The binder covers a largely helical surface of yeast mitochondrial monothiol glutaredoxin-5, taking in the end of one helix and the acid-rich stretch leading to the C-terminus. All structures and binding outcomes here are computed, and none comes from an assay.

Target: LSTEIRKAIEDAIESAPVVLFMKGTPEFPKCGFSRATIGLLGNQGVDPAKFAAYNVLEDPELREGIKEFSEWPTIPQLYVNKEFIGGCDVITSMARSGELADLLEEAQALVPEEEEETKDR

Starting antibody Fv: VH: QVQLVQSGAEVKKPGASVKVSCKASGYNIAKREMNWMRQAPGQGLEWMGWINKYLDDEKYADKFQGRVTFTLDTSISTAYMELSRLRSDDTAVYYCARGRRRPPTGFDYWGQGTLVTVSS VL: DVVMTQSPLSLPVTLGQPASISCRSSQSLVNSRGVSKLHWYLQKPGQSPQLLIYKVSNRASGVPDRFSGSGSGTDFTLKISRVEAEDVGVYYCMQSINEPYTFGQGTKLEIK

Modelled complex:
Amino acid sequence: LSTEIRKAIEDAIESAPVVLFMKGTPEFPKCGFSRATIGLLGNQGVDPAKFAAYNVLEDPELREGIKEFSEWPTIPQLYVNKEFIGGCDVITSMARSGELADLLEEAQALVPEEEEETKDR
Amino acid sequence: QVQLVQSGAEVKKPGASVKVSCKASGYNIAKREMNWMRQAPGQGLEWMGWINKYLDDEKYADKFQGRVTFTLDTSISTAYMELSRLRSDDTAVYYCARGRRRPPTGFDYWGQGTLVTVSS
Amino acid sequence: DVVMTQSPLSLPVTLGQPASISCRSSQSLVNSRGVSKLHWYLQKPGQSPQLLIYKVSNRASGVPDRFSGSGSGTDFTLKISRVEAEDVGVYYCMQSINEPYTFGQGTKLEIK
């Protein structure tokens, strides 16, 4: 993993409290796992001002570099406050247990409950 | 305004089944967990399980496993609880309750309750 | 199953005085993120339960600030700083750390 790619990854995970490396964009995810992960984060009420997504399909060096950086072989990959959390299956398990909400609330990354109430409409 | 309106009281014989409906308004039932509780006359509250569409999953308390089924019909914003092979000790008021988003186990809105009486 | 034990089961209180309700669990309610999964509900006479406090100390929407919750691990307390007539009913604690989720027996608060 080159010094340049490592620095780029570190800058990306520091760019927001919640960072997702995914295939495609939040608006147009390009694989089912990336789509599911974005959906779960949205349902939990992640504040867009606290969230950044990085489309690894635009950057092959990033795509392979992030796997080496995290020692995790798949995309998507979620980071919260610089800590690697996991991929789609881990995030889904945490959503079922309620741990994902607790993690995101600890990171102060959720929209107020009032805003979520109107979004549910 | 969020509101949960349940179907009316039912009287059943032992061995029969009952299906209680819970119509939601003021929010999208596909985006929140729905929990079911019951309360026998003069008794405390008992959790029966949950269903949620956003995880495409449901869970039943072990004592009801095999006798209870939860379903959602999102087209009419309605949750259902069906309890089969009824016994006299299933006599209770049955409640649906919406889970908060954080945590889903904080039940922030409840239906008015449905009395189910099981007697021979 | 996690057993939730409330005390007292009956709580007569003079209007305007404080009230305190205890809830004890048979095992720790703390999850992997350090969050205690303990909630409080009030069931007023003839009504459905309503959420008062979630995650130990967070008041639900519309709940007056005279209600407060505290505690950790296995011992939890609900306090009402000044009891009002509308506070009459049965108070339940509930744990959601392990399924099946379980409620305490209830504490009936009455104005004496």
């Amino acid at each position: 993993l080159s010094t340049e790619i490592r620095k780029a990854i570190e800058d990306a995970i520091e760019s927001a409290p919640v960072v997702l490396f995914m295939k495609g964009t939040p608006e147009f995810p390009k694989c089912g796992f990336s789509r599911a992960t974005i959906g779960l984060l949205g349902n939990q009420g992640v504040d867009p001002a606290k969230f950044a997504a990085y489309n690894v399909l635009e950057d092959p060096e990033l795509r392979e570099g992030i796997k080496e950086f995290s020692e995790w072989p798949t995309i998507p990959q979620l980071y919260v406050n610089k800590e690697f959390i996991g991929g789609c299956d881990v995030i889904t398990s945490m959503a079922r247990s309620g741990e994902l909400a607790d993690l995101l609330e600890e990171a102060q990354a959720l929209v107020p409950e009032e805003e979520e109430e109107t979004k549910d409409r | 305004q969020v509101q949960l309106v349940q179907s009316g009281a039912e009287v059943k014989k032992p061995g029969a089944s009952v299906k209680v409906s819970c119509k939601a308004s003021g929010y999208n039932i596909a985006k929140r967990e729905m929990n079911w509780m019951r309360q026998a006359p003069g008794q405390g509250l008992e959790w029966m399980g949950w269903i949620n569409k956003y995880l495409d999953d449901e869970k039943y308390a072990d004592k009801f496993q095999g006798r209870v089924t939860f379903t959602l019909d999102t087209s009419i914003s309605t949750a259902y609880m069906e309890l089969s092979r009824l016994r006299s000790d299933d006599t209770a008021v049955y409640y649906c309750a919406r889970g908060r988003r954080r945590p889903p186990t904080g039940f922030d809105y409840w239906g008015q309750g449905t009395l189910v009486t099981v007697s021979s | 199953d996690v057993v939730m034990t409330q005390s007292p089961l009956s709580l007569p209180v003079t209007l305007g005085q404080p009230a305190s309700i205890s809830c004890r669990s048979s095992q720790s309610l703390v999850n992997s993120r350090g969050v205690s999964k303990l909630h409080w509900y009030l069931q007023k006479p003839g009504q459905s339960p309503q959420l008062l406090i979630y995650k130990v100390s967070n008041r639900a929407s519309g709940v007056p600030d005279r209600f407060s919750g505290s505690g950790s691990g296995t011992d939890f307390t609900l306090k009402i700083s000044r009891v009002e007539a509308e506070d009459v009913g049965v108070y339940y604690c509930m744990q959601s750390i392990n399924e099946p989720y379980t409620f305490g027996q209830g504490t009936k608060l009455e104005i004496k």

Numbering is sequential along each chain. Binder residues carry VH or VL, and all others belong to the target. Each mutant is made from the current lead, initially the starting design, and compared with it.

## Mutant 1

VL R33 lies against D102 and forms a salt bridge with E106. Would VL R33Y be an affinity-maturing replacement?

Prediction: No, affinity stays flat. The ring spreads over M94, E99, D102 and L103, perhaps just repaying the lost salt bridge. The lead is unchanged.

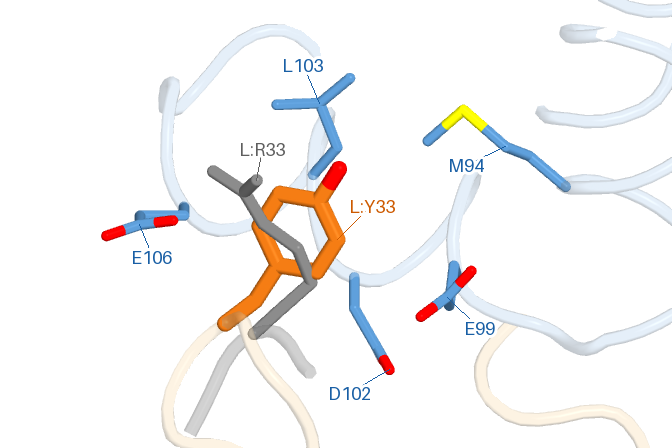
VL R33Y, old side chain gray and new orange, with target M94, E99, D102, L103 and E106 in blue. Each close-up shows one of several predicted models, with close polar atoms joined by dashes; the discussion ignores those that don't recur across predictions.

## Mutant 2

VH R32 pairs with E117 and D120, while VH R101 contacts N43, Q44, E116 and D120. VH P103 has no stable partner, and VL S32 hydrogen-bonds to E99. Do VH R32Y, VH R101K, VH P103M and VL S32R strengthen the binder's hold?

Prediction: Yes, they strengthen binding, and this becomes the current lead. VH Y32 hydrogen-bonds to D120, VH K101 keeps N43, Q44 and D120, and VH M103 remains unengaged. VL R32 gains a salt bridge with E99 that plausibly suits this acidic surface, though no replacement can be credited alone.

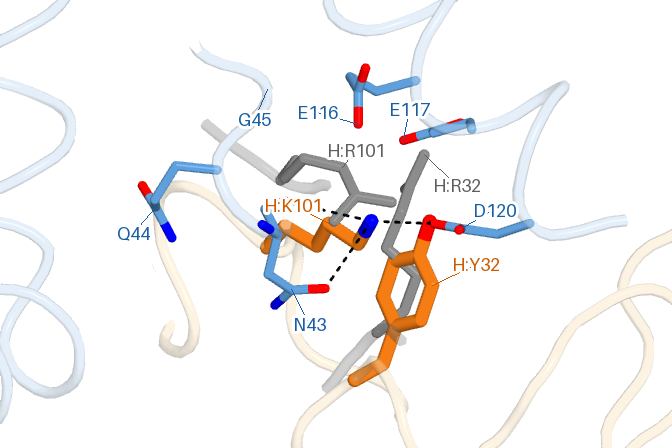
VH R101K and VH R32Y with target N43, Q44, E116, E117 and D120.

## Mutant 3

VH K101 holds N43, Q44 and D120, VH P104 grazes A95, R96 and G98, and VL R32 pairs with E99. Would VH K101R, VH P104R and VL R32S make the antibody bind any differently?

Prediction: No, essentially no differently, so the lead stays. VH R104 hydrogen-bonds to the R96 backbone, VH R101 keeps D120, and VL S32 returns to a hydrogen bond with E99. Gains and losses may cancel.

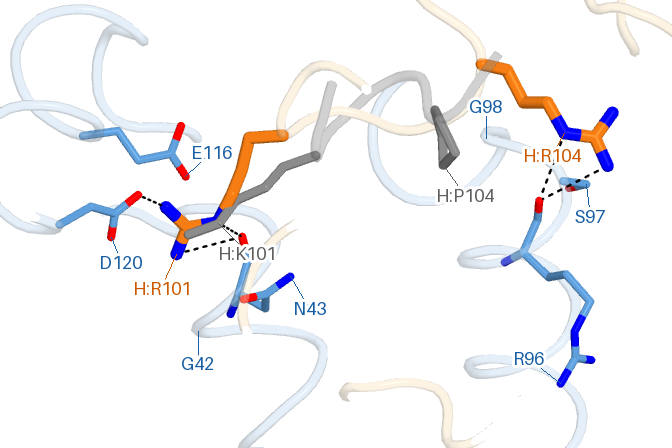
VH K101R and VH P104R with target N43, R96, S97, G98 and D120.

## Mutant 4

VH W50 rests on R96, and VH R102 hydrogen-bonds to the Q44 and V111 backbones. VH P104 has only glancing contacts, and VL R32 pairs with E99. Would VH W50D, VH R102Y, VH P104K and VL R32H mature affinity?

Prediction: No, they erode affinity and are dropped. VH K104 reaches R96, S97 and G98, but VH D50 loses R96, VH Y102 loses the Q44 hydrogen bond, and VL H32 loses the salt bridge. Any of these losses could contribute.

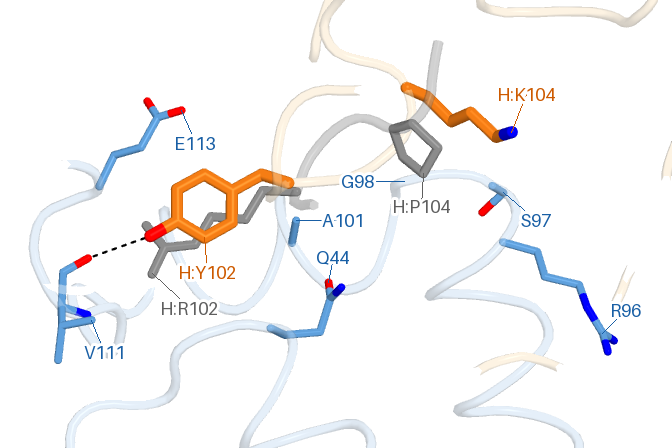
VH R102Y and VH P104K with target Q44, R96, S97, G98 and V111.

## Mutant 5

VH K31 makes a backbone hydrogen bond to N43 and a salt bridge with D120. Does VH K31Q strengthen binding?

Prediction: No, binding probably gets weaker, and the lead stays. Glutamine merely rests against D120, so the missing charge may be responsible.

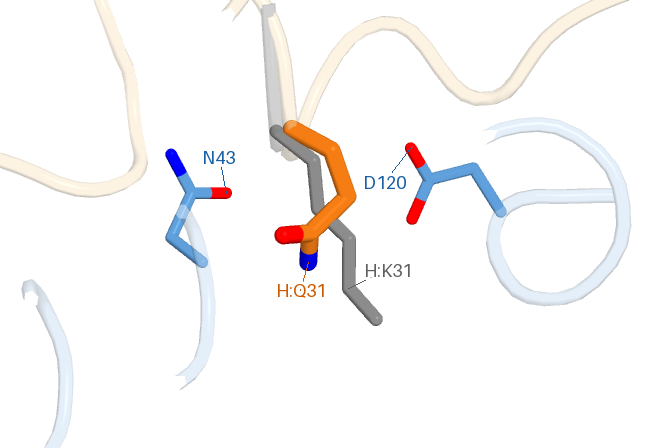
VH K31Q with target N43 and D120.

## Mutant 6

VH N28 and VH K31 both engage D120, VH W50 touches R96, and VH R100 pairs with E113. Would VH N28K, VH K31N, VH W50E and VH R100E change how the antibody binds?

Prediction: Yes, it binds more weakly, and none is kept. VH K28 and VH N31 still hydrogen-bond to D120, but VH E50 hardly reaches R96. VH E100 puts an acid beside E113, making repulsion one likely contributor.

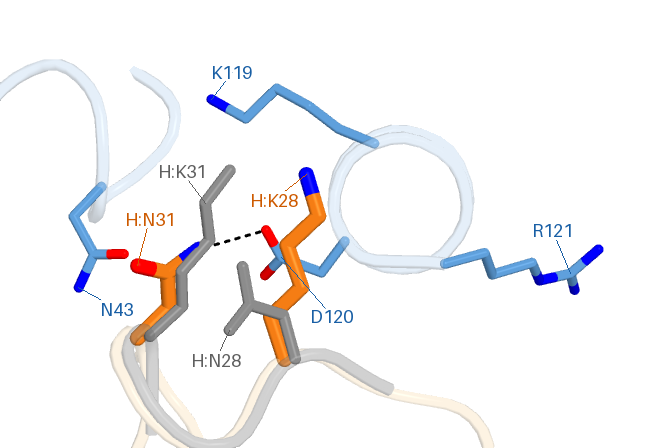
VH K31N and VH N28K with target N43 and D120.

## Mutant 7

Salt bridges link VH K101 to D120, VL R33 to E106, VL K37 to D102 and VL E99 to R96. Would VH K101P, VL R33F, VL K37Y and VL E99D count as affinity-maturing?

Prediction: No, affinity stays flat, and the lead stands. Those bridges vanish, but VH P101 retains N43 and Q44. On the target, VL F33 covers M94 and E99, and VL Y37 meets S97 and E99, which may compensate.

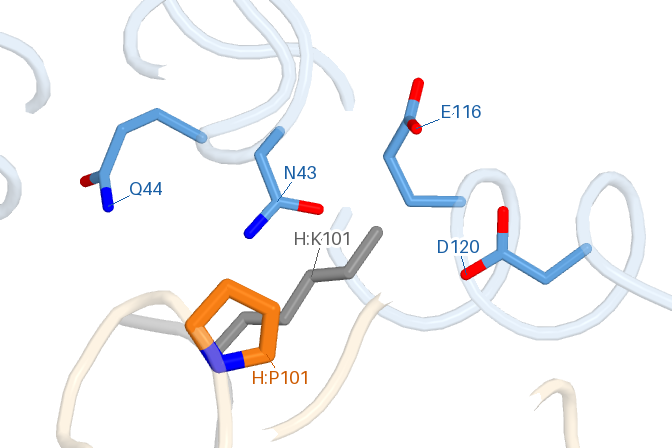
VH K101P with target N43, Q44 and D120.

## Mutant 8

VH K101 contacts N43, Q44 and D120, and VH R102 nestles among Q44, A101, L110, V111 and E113. VH P104 skims the target, and VL R32 pairs with E99. Do VH K101R, VH R102G, VH P104F and VL R32S tighten the hold?

Prediction: No, binding gets far weaker, and the mutant is discarded. The binder shifts, VH G102 scarcely meets the target, and VH F104 finds no lasting partner. The other two replacements are tolerated in mutant 3, so suspicion falls on the missing arginine, the added phenylalanine, or both.

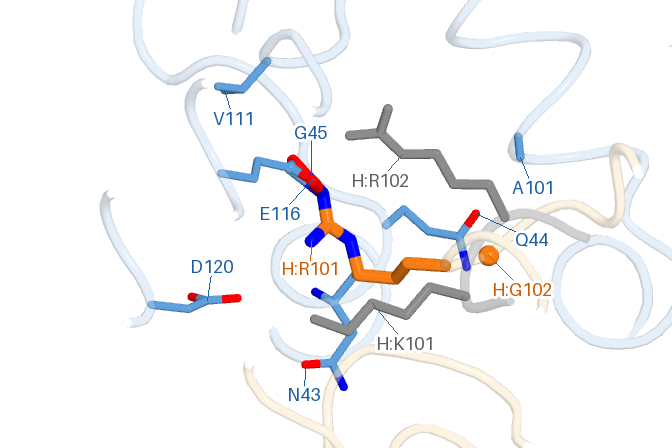
VH R102G and VH K101R with target N43, Q44, A101, V111 and E116.

## Mutant 9

VH P104 only brushes A95, R96 and G98. Would VH P104R alone make the antibody bind any differently?

Prediction: Yes, more strongly, making this the current lead. Arginine hydrogen-bonds to the R96 backbone and lies along S97 and G98. It likely suits the exposed carbonyl at this helix end, to which proline cannot donate a hydrogen bond. The accompanying replacements in mutant 3 may mask this benefit.

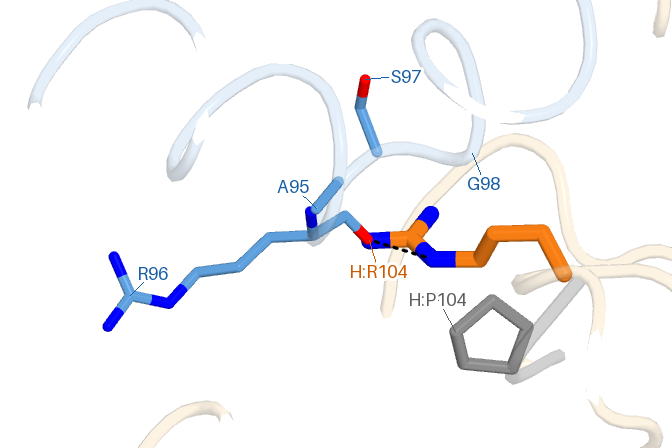
VH P104R with target A95, R96, S97 and G98.

## Mutant 10

In this lead, VH K31 still engages N43 and D120. Would VH K31Q mature affinity here?

Prediction: No, affinity stays flat, and lysine remains. Glutamine keeps the backbone bond to N43 but loses D120. Taken with mutant 5, this suggests a salt bridge of modest, context-dependent value.

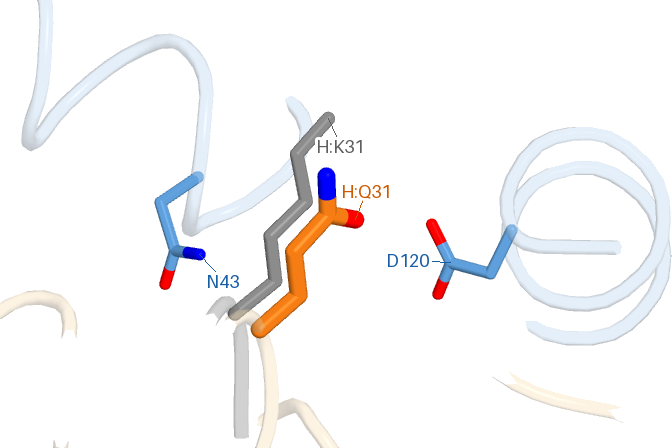
VH K31Q with target N43 and D120.

## Mutant 11

VH K31 pairs with D120, VL R32 with E99, VL R33 with E106 and VL K37 with D102. Do VH K31Q, VL R32S, VL R33F and VL K37Y strengthen binding?

Prediction: No, binding stays roughly where it is, and none is adopted. VH Q31 keeps N43, VL S32 hydrogen-bonds to E99, VL F33 covers E99, D102 and L103, and VL Y37 bonds to G98 and D102. Neutral contacts apparently can stand in for these salt bridges.

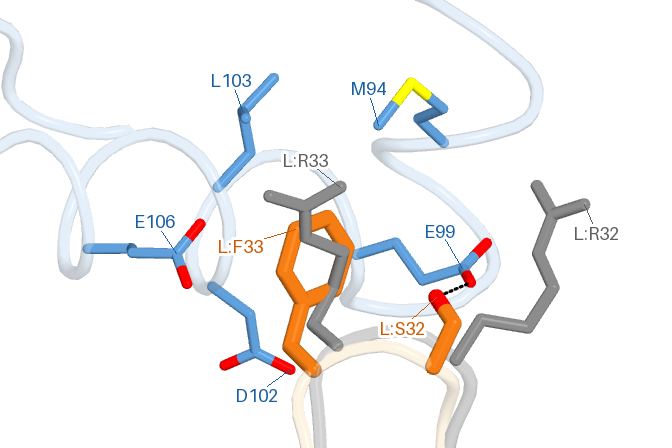
VL R33F and VL R32S with target E99, D102, L103 and E106.

## Mutant 12

VH M103 leans on R96, while VL R32 and VL K37 pair with E99 and D102. Would VH M103Q, VL R32S and VL K37R make the antibody bind differently?

Prediction: No, essentially no differently, so the lead stays. VH Q103 makes only faint contact and VL S32 hydrogen-bonds to E99. VL R37 keeps D102 and adds a bond to the G98 backbone, possibly offsetting small losses.

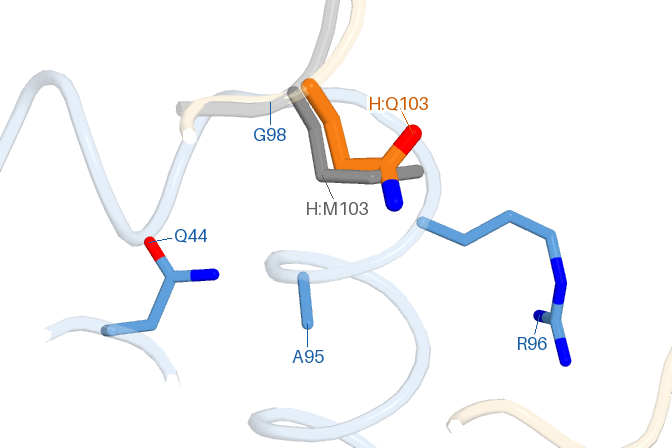
VH M103Q with target A95, R96 and G98.

## Mutant 13

VH M103 touches R96, VL R32 pairs with E99, and VL K55 pairs with E105. Do VH M103F, VL R32N and VL K55H strengthen the hold?

Prediction: No, binding stays about level, and the lead stands. VH F103 settles against Q44 and A95, and VL N32 hydrogen-bonds to E99, while VL H55 loses E105. New packing may balance the lost charge pairs.

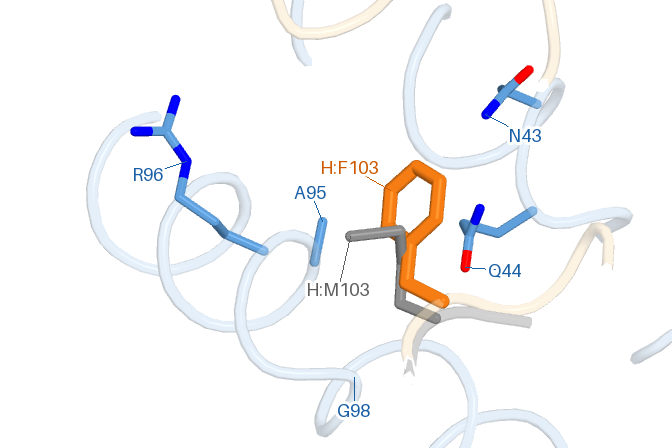
VH M103F with target Q44, A95 and R96.

## Mutant 14

VH G26 grazes R121, VH M103 touches R96, and VL N31 hydrogen-bonds to D102. Would VH G26D, VH M103N and VL N31H be affinity-maturing?

Prediction: No, affinity stays flat, and none is kept. VH D26 still only grazes R121. VH N103 and VL H31 bond to the A95 and S97 backbones respectively, seemingly an even exchange.

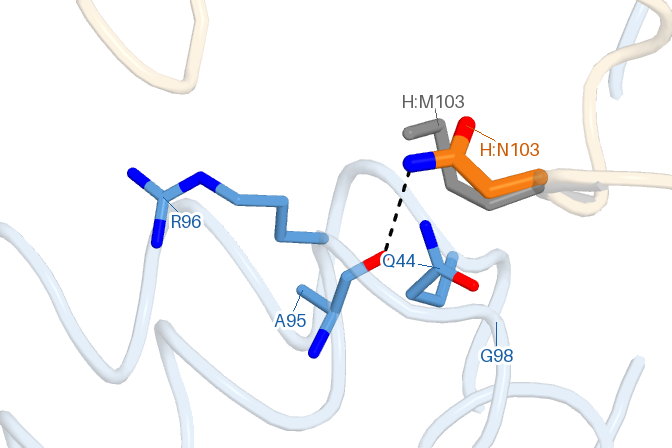
VH M103N with target A95, R96 and G98.

## Mutant 15

VH G26 brushes R121, VH L55 rests on R96, and VH K101 engages N43, E116 and D120. Would VH G26T, VH L55Y and VH K101T change how the antibody binds?

Prediction: Yes, it binds far more weakly, so the lead stays. VH T26 remains peripheral, VH Y55 adds L40, and VH T101 makes only a backbone bond to Q44. Contacts with D120 fall away at VH 28, VH 31, VH 32 and VH 101. That wider loss may matter, since mutant 7 tolerates losing the VH 101 salt bridge, but the contacts do not settle the cause.

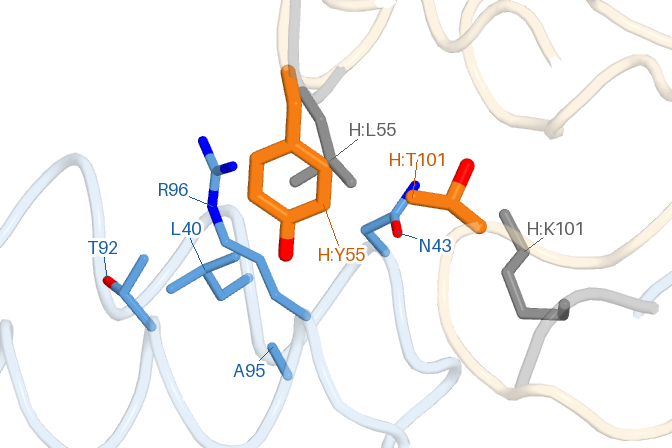
VH K101T and VH L55Y with target L40, N43 and R96, the old binder laid onto the new pose.

## Mutant 16

VH Y54 lies on L40 and N43. VL R33 touches E99, D102 and L103 and pairs with E106, while VL K37 pairs with D102. Do VH Y54L, VL R33Y and VL K37Y strengthen binding?

Prediction: Yes, they strengthen binding, and this becomes the current lead. VH L54 keeps the same partners, VL Y33 trades E106 for M94, and VL Y37 hydrogen-bonds to D102 and the G98 backbone. Both tyrosines appear separately in earlier mutants with flat outcomes, so the gain may come from the leucine or from the combination.

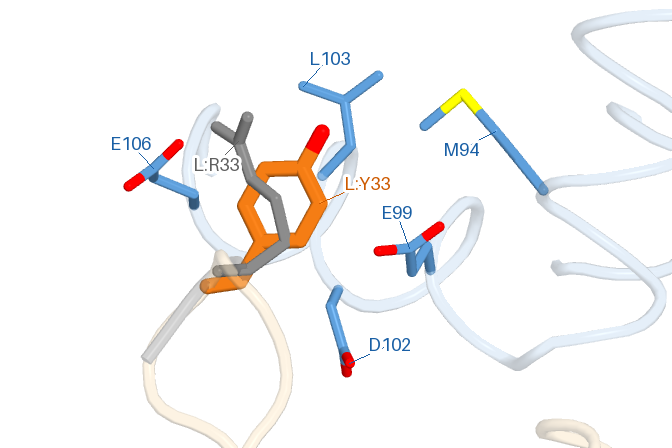
VL R33Y with target M94, E99, D102, L103 and E106.

## What the predictions favor

Mutant 16 is the best design overall, predicted to bind far better than the start, with a confidently modelled interface. It carries VH R32Y, VH Y54L, VH R101K, VH P103M, VH P104R, VL S32R, VL R33Y and VL K37Y.

Final design: VH: QVQLVQSGAEVKKPGASVKVSCKASGYNIAKYEMNWMRQAPGQGLEWMGWINKLLDDEKYADKFQGRVTFTLDTSISTAYMELSRLRSDDTAVYYCARGRKRMRTGFDYWGQGTLVTVSS VL: DVVMTQSPLSLPVTLGQPASISCRSSQSLVNRYGVSYLHWYLQKPGQSPQLLIYKVSNRASGVPDRFSGSGSGTDFTLKISRVEAEDVGVYYCMQSINEPYTFGQGTKLEIK

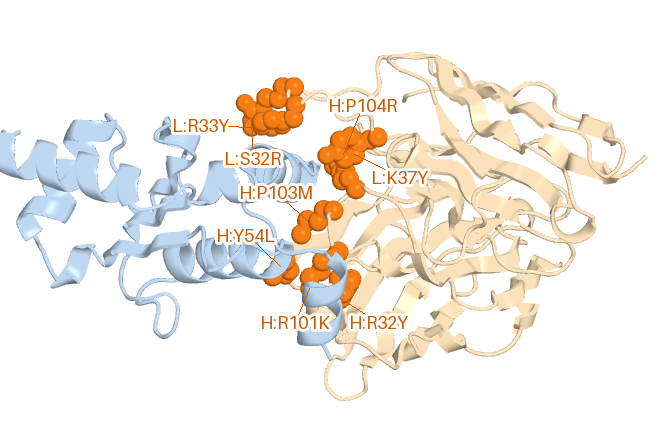
The final complex, target pale blue and binder pale orange, with side chains that differ from the start as orange spheres.

The predictions favor a basic CDR-H3, with VH R98, VH R100 and VH K101 meeting E117, E113 and D120. They also favor long hydrogen-bond donors that reach the target's backbone: VH R102 at Q44 and V111, and VH R104 at R96, the only gain traced to a single replacement.

Around that center, the favored design mixes charge with packing. VH W50, VH L55 and VH D57 surround R96, VH L54 covers L40, and VH K31 and VH Y32 hold D120. VL R32 pairs with E99, while VL Y33 and VL Y37 cover the patch from M94 to L103. VH 103 and VL 32 accept varied side chains.

The replacements to avoid are inferred from combinations: acids at VH 50 or VH 100, loss of arginine at VH 102, phenylalanine at VH 104, and VH L55Y together with VH K101T.